# Side-chain recognition between a minibinder and acetolactate synthase

The target was acetolactate synthase from Rhodobacterales.

Target sequence: MVPVPSGQHVELTEVLLDDTPGETWARFRFVAPQIARDGGDISYETAIADMDALCRGLILPYLEEYDLDPRRIVISLSDRDVPFGAADPDATQFFEAYRPNAADCIWEEF

Starting minibinder: RSLGLAGFPDGTYTENVKLLAFKLLRGALMRIKRSPRLSPESKAALKALAEELVASFYAEVAAGGDPEEVVEEKRREFLAALAEAERRGQ

In silico complex, binder last:
Amino acid sequence: MVPVPSGQHVELTEVLLDDTPGETWARFRFVAPQIARDGGDISYETAIADMDALCRGLILPYLEEYDLDPRRIVISLSDRDVPFGAADPDATQFFEAYRPNAADCIWEEF
Amino acid sequence: RSLGLAGFPDGTYTENVKLLAFKLLRGALMRIKRSPRLSPESKAALKALAEELVASFYAEVAAGGDPEEVVEEKRREFLAALAEAERRGQ
């Protein structure tokens, strides 16, 4: 399990390289049961710091180890396993995107 | 599980729509946090507005709206509300 600032349980379940946008995006998909709207206690505002930490602490080393050079990193947190591209109205999901820049993850609004 | 699988085109659109919603939401939250002139009541109201705008974004995209155009419209709406709240906090 990967340590995050909130201390919530986070497990990496899938890494996808997606060239569909016309550049390579690396999508890192996690399950984090505590973000659930029902019974969970981790809000999106709390999870922002967790996702930033995952990007710097896990994802950048992962990219270096596997010699991956994506233009974008996308993190998803889901309270349950949601297949890529699926809609699950019972699931809670949070998303963030970053541009990797040497040893940092730059959050991108647009 | 699947490292190195390229070419998942079927799901990219749906996932990118979700990502745009969170770009809108985090952008709004950062602006609320950075503003020096907002009362606690205004911060709460603007956070509620951001969540409403995310819901409205999803509804308009489901109705056929272009996600990039819709998200920009919602961002502008949020910024207008923020500017108004900041004027009241003077």

All structures and binding outcomes described here were computed predictions rather than measurements.

## Helix 1 and its neighbors

The first variant, L19K+K47A, was predicted to fall far below the starting design. Binder L19, in helix 1, had rested against target V74, F95, E96 and A97, while K47, in helix 2, had formed a salt bridge with target E45. The variant could not be placed reliably. Burying a charge in a largely nonpolar patch was a plausible cause, though the removed salt bridge may also have mattered.

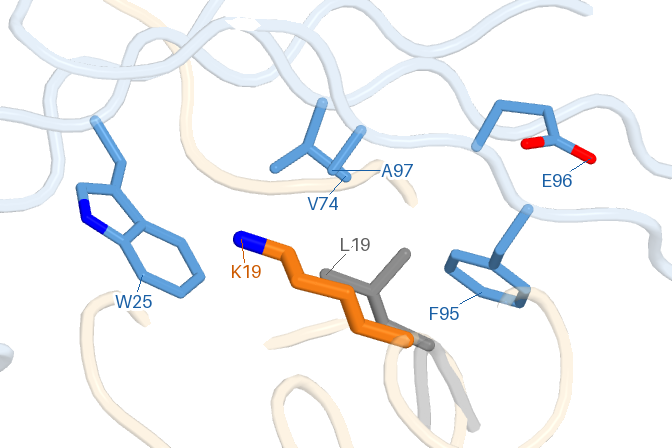
L19K overlaid on the earlier pose near target V74, F95 and A97, with the old side chain gray, the new one orange and target residues blue. In every panel, a dashed line is a polar contact in that particular model; some don't hold up in repeat predictions, and the text doesn't count them.

T12V+G27A brought no appreciable change in predicted engagement. Without a hydroxyl, binder position 12 lost its hydrogen bond to target D18, along with contacts to T20 and P21. Further along helix 1, A27 settled against target E109 and the pose shifted, so gains may have offset losses.

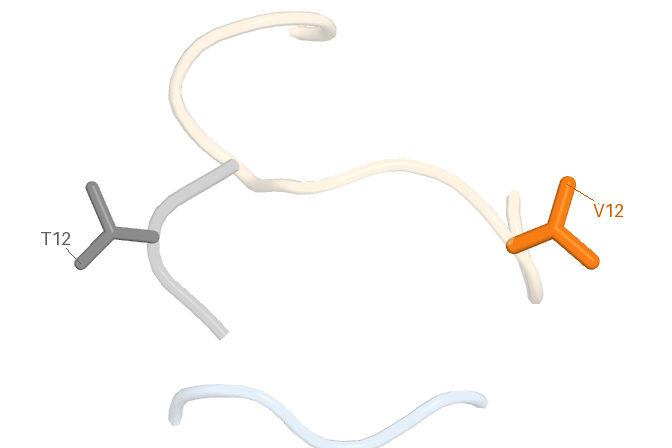
T12V, with the old binder overlaid on the new pose and no target residue close enough to draw.

The predicted affinity of E15L+L29Y trailed that of the working design, still the starting sequence. Binder E15 had formed a salt bridge with target R29 and a hydrogen bond to the G85 backbone. Leucine could make neither and lay against target W25, R27, V74 and F95 in a shifted pose. Binder Y29 kept leucine's partners, target Y44 and E45, making position 15 the likelier cause.

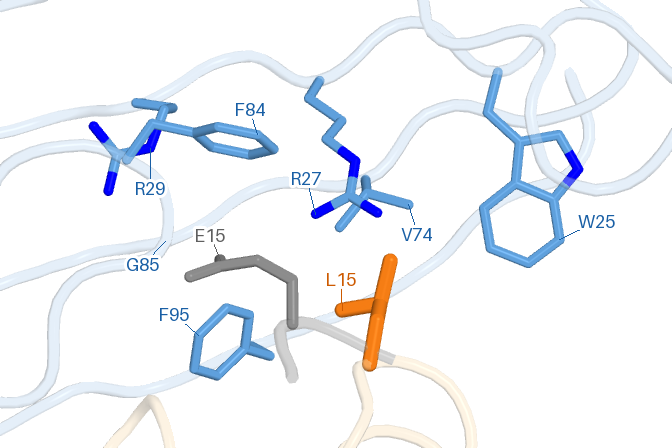
E15L among target W25, R27, R29, V74, G85 and F95.

In a word, the prediction for T14I+E51D was neutral. Binder I14 touched target G85 as threonine had, and position 51, in helix 2, made no lasting contact with either acid.

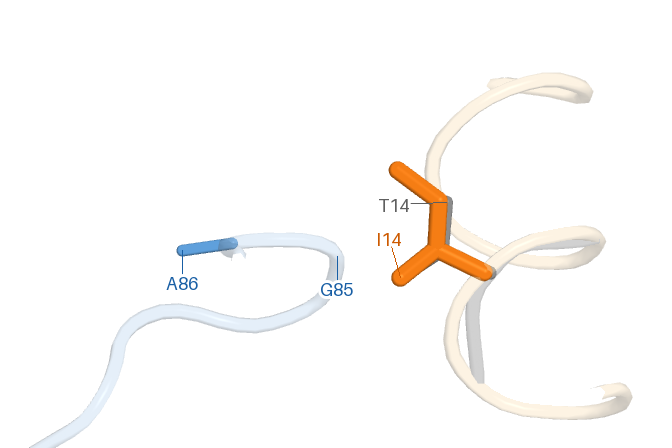
T14I beside target G85 and A86.

With F8S+E15D, modelled affinity was neither clearly raised nor lowered. Binder loop position 8 only grazed the target before and after. The shorter D15 lost its hold on target G85 but retained the salt bridge to R29. Set beside the leucine variant, this suggested that the charge mattered more than the backbone hydrogen bond.

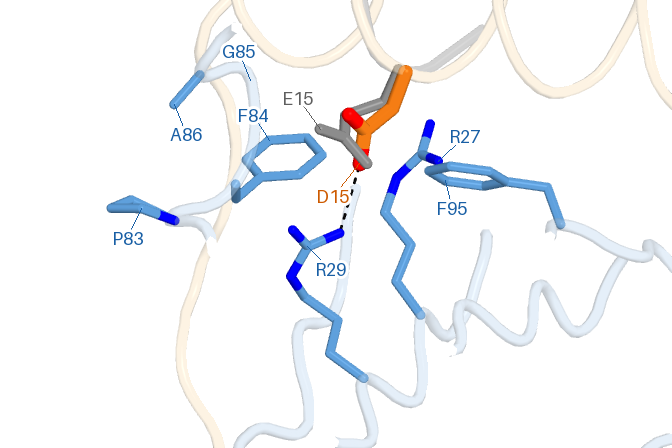
E15D near target R29, F84, G85 and F95.

## The N-terminal loop and the adjoining helix face

The S2T+L3F variant was predicted to bind about as well as the working design. Binder position 2 remained peripheral, and position 3 exchanged one nonpolar partner, target V15, for another, L17.

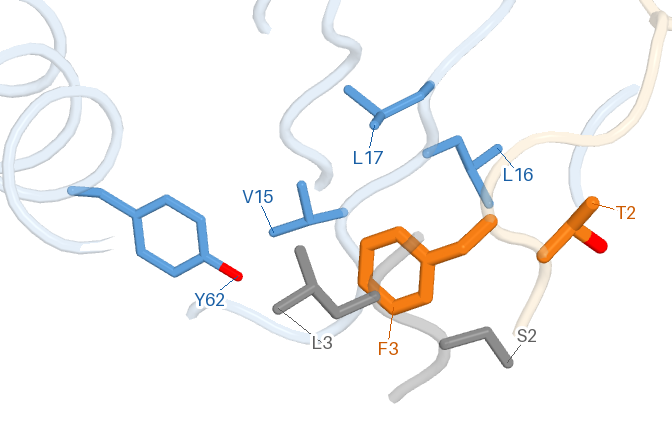
S2T+L3F near target V15, L16 and L17, with the old binder overlaid on the new pose.

S2N+F8W stood level with the working design in the predictions. Binder N2 found no steady partner, and W8 merely brushed target T20, as phenylalanine had brushed F84. Binder L3 also left target V15, suggesting that this loop contact was dispensable.

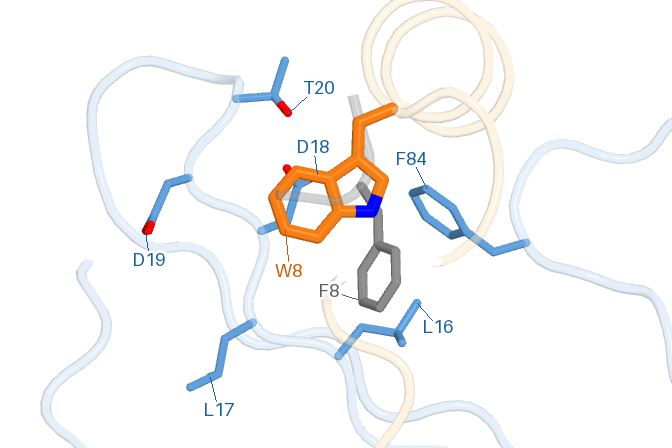
F8W near target D18, T20 and F84.

For G4A+L19I, the computed outcome was an improvement. Binder A4 hardly reached the target. I19 kept target V74 and F95 while giving up E96 and A97, and binder F8 gained contact with target D18. The branched isoleucine may have fitted the nonpolar patch better, or alanine may have restrained the loop; the contacts did not settle the matter. Both substitutions entered the working design.

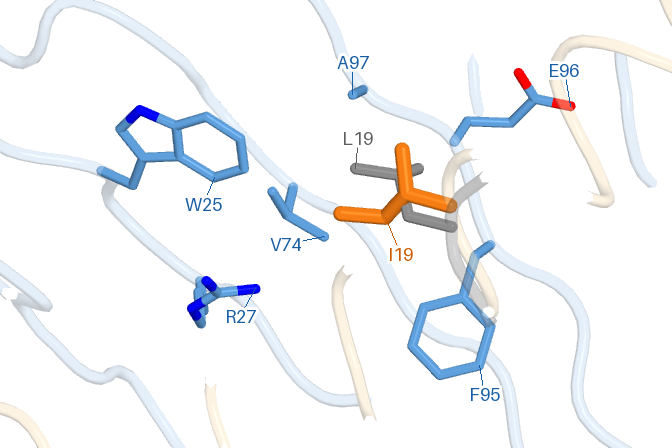
L19I near target V74, F95, E96 and A97.

The affinity expected from P9F+L24D fell short of the new working design's. Binder P9 had nestled against target L16 and F84, whereas phenylalanine found no stable contact. D24, in helix 1, only skimmed target F110. Losing proline's rigidity could have loosened the loop, and aspartate, a poor helix former, could have unsettled the helix.

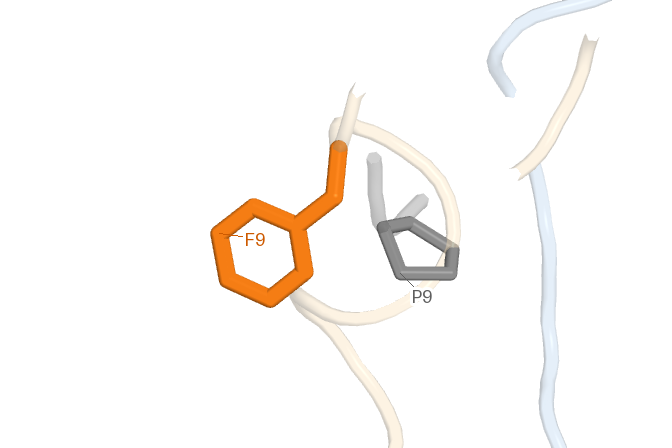
P9F, with the old binder overlaid on the new pose and no target residue within drawing range.

The verdict predicted for G7A+F22L was much worse. Binder F22, in helix 1, had spanned target Y44, Q93, F94 and F95. Leucine retained the three aromatic partners but lost Q93, the pose moved, and binder T12 detached from target D18 and T20. This surface may have needed a broad ring, although replacing the flexible, lightly touching loop glycine could also have contributed.

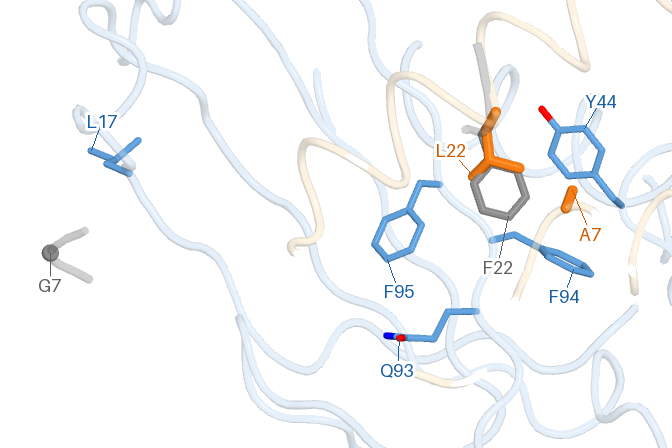
F22L+G7A with target L17, Y44, Q93, F94 and F95.

## Helix 1 and the target's C-terminal tail

With K23A+E68F, modelled affinity rose. Binder K23 had hydrogen-bonded to the backbone of target E108, whereas alanine sat against E109. Binder I19 and L20 now reached target F110, and R75, in helix 3, bonded to the target E109 backbone. The smaller side chain may have let the tail lie closer. Position 68, also in helix 3, had no steady contact before or after, though an indirect effect remained possible. Both substitutions were carried forward.

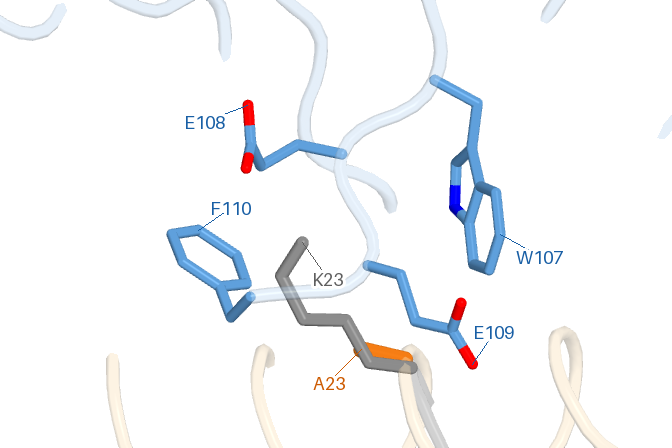
K23A beside target W107, E108, E109 and F110.

The F8W+E73R variant was predicted to bind much like the updated working design. Binder F8 had by now come to lie against target T20 and P21, and tryptophan traded those contacts for a hydrogen bond to the T20 backbone. Position 73, in helix 3, stayed off the interface.

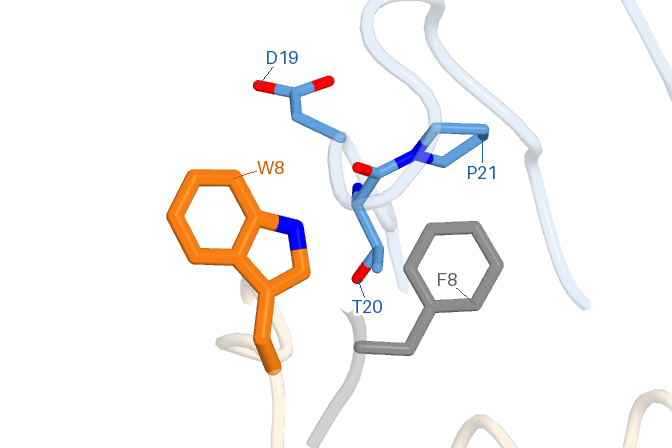
F8W near target D19, T20 and P21, with the old binder overlaid on the new pose.

F22M+A23I ranked far below the working design in predicted binding. Binder M22 lost target Y44, Q93 and F94, touching only F95 and E96. I23 met target W25, R72 and A97 instead of E109, and in the shifted pose binder E15 and K18 lost their hydrogen bonds to the target backbone. Both the missing ring and the added bulk at 23 could have displaced the helix.

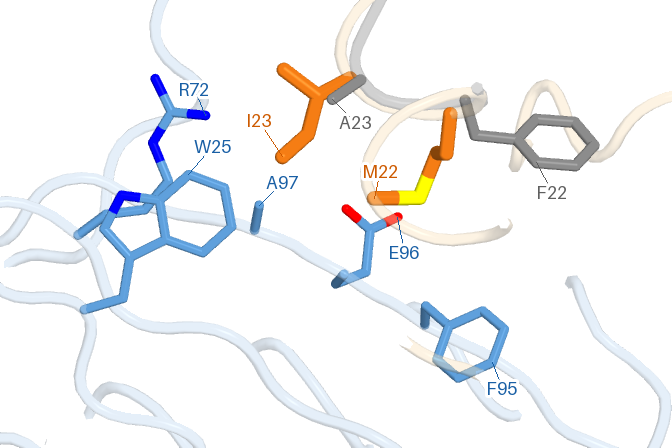
F22M+A23I near target W25, R72, F95, E96 and A97, with the old binder overlaid on the new pose.

F8W+N16F produced a gain in predicted engagement. Binder N16 had touched target W25 and hydrogen-bonded to R27. Phenylalanine gave up that bond but bridged target W25 and F110, two aromatic partners suited to a nonpolar ring. Binder W8 lay against target P21 and W25, and binder L3 joined target F110. Since F8W had appeared in two neutral variants, N16F was the likelier driver, perhaps in cooperation with it. The working design took both.

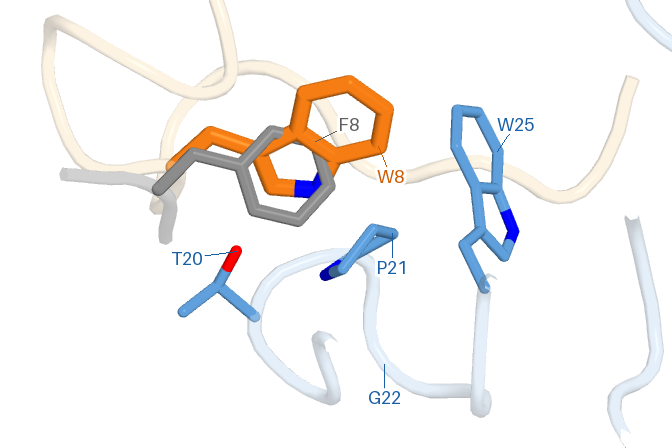
F8W beside target T20, P21, G22 and W25.

## The central turns of helix 1

The affinity computed for I19M+R26Q lagged far behind that of the working design. Binder M19 preserved isoleucine's contacts with target V74, F95 and F110. Binder R26, however, had formed salt bridges with target D52 and E96 while lying along Y44, I48 and W107. The shorter, uncharged glutamine kept only Y44, which pointed to position 26 as the main cause.

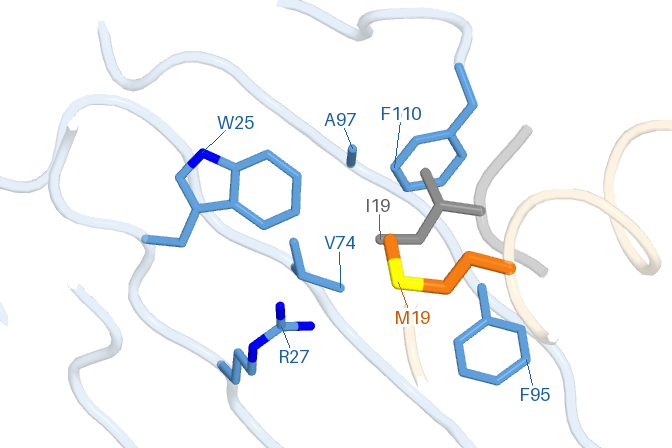
I19M among target W25, V74, F95 and F110.

Put briefly, the prediction for R26W+M30T was far worse, and no trustworthy pose emerged. Tryptophan could not reproduce arginine's salt bridges to target D52 and E96, and threonine shortened the binder side chain that had leaned on target W107. Either could have hurt, but the result agreed with a need for positive charge at 26.

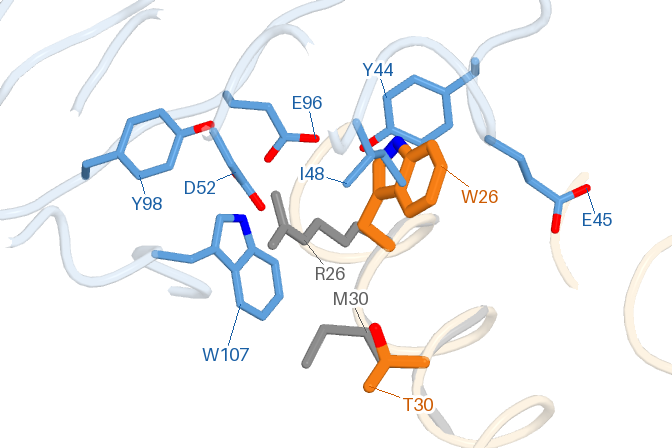
R26W+M30T overlaid on the earlier pose near target Y44, I48, D52, E96 and W107.

## The interface as a whole

The best design combined G4A+F8W+N16F+L19I+K23A+E68F. It was predicted to bind far better than the starting design, with a confidently modelled interface.

Final sequence: RSLALAGWPDGTYTEFVKILAFALLRGALMRIKRSPRLSPESKAALKALAEELVASFYAEVAAGGDPFEVVEEKRREFLAALAEAERRGQ

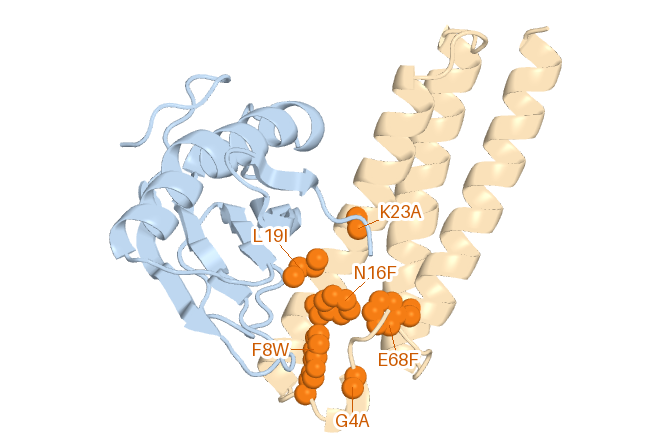
The final complex, with the target pale blue, the binder pale orange and side chains that differ from the start shown as orange spheres.

The predictions favored a binder whose first helix presented a nonpolar face flanked by matched charges. Because substitutions came in pairs, each preference remained an inference. Binder position 22 favored phenylalanine against target Y44, F94 and F95, and position 19 a nonpolar residue such as isoleucine against target V74 and F95. Binder position 26 favored arginine, which paired with target D52 and E96, and position 15 an acid facing target R29. An aromatic ring at binder 16 and a small residue at 23 accompanied closer contact with the target's tail, especially F110.

The predictions argued against a charge at binder position 19, neutral replacements at 15 or 26, and loss of the ring at 22. Isoleucine at 23, phenylalanine at 9 and aspartate at 24 also warranted caution. Binder positions 2, 3, 8, 12 and 14 tolerated change, and a hydrogen bond there or at 16 or 23 appeared less valuable than the central nonpolar contacts and salt bridges.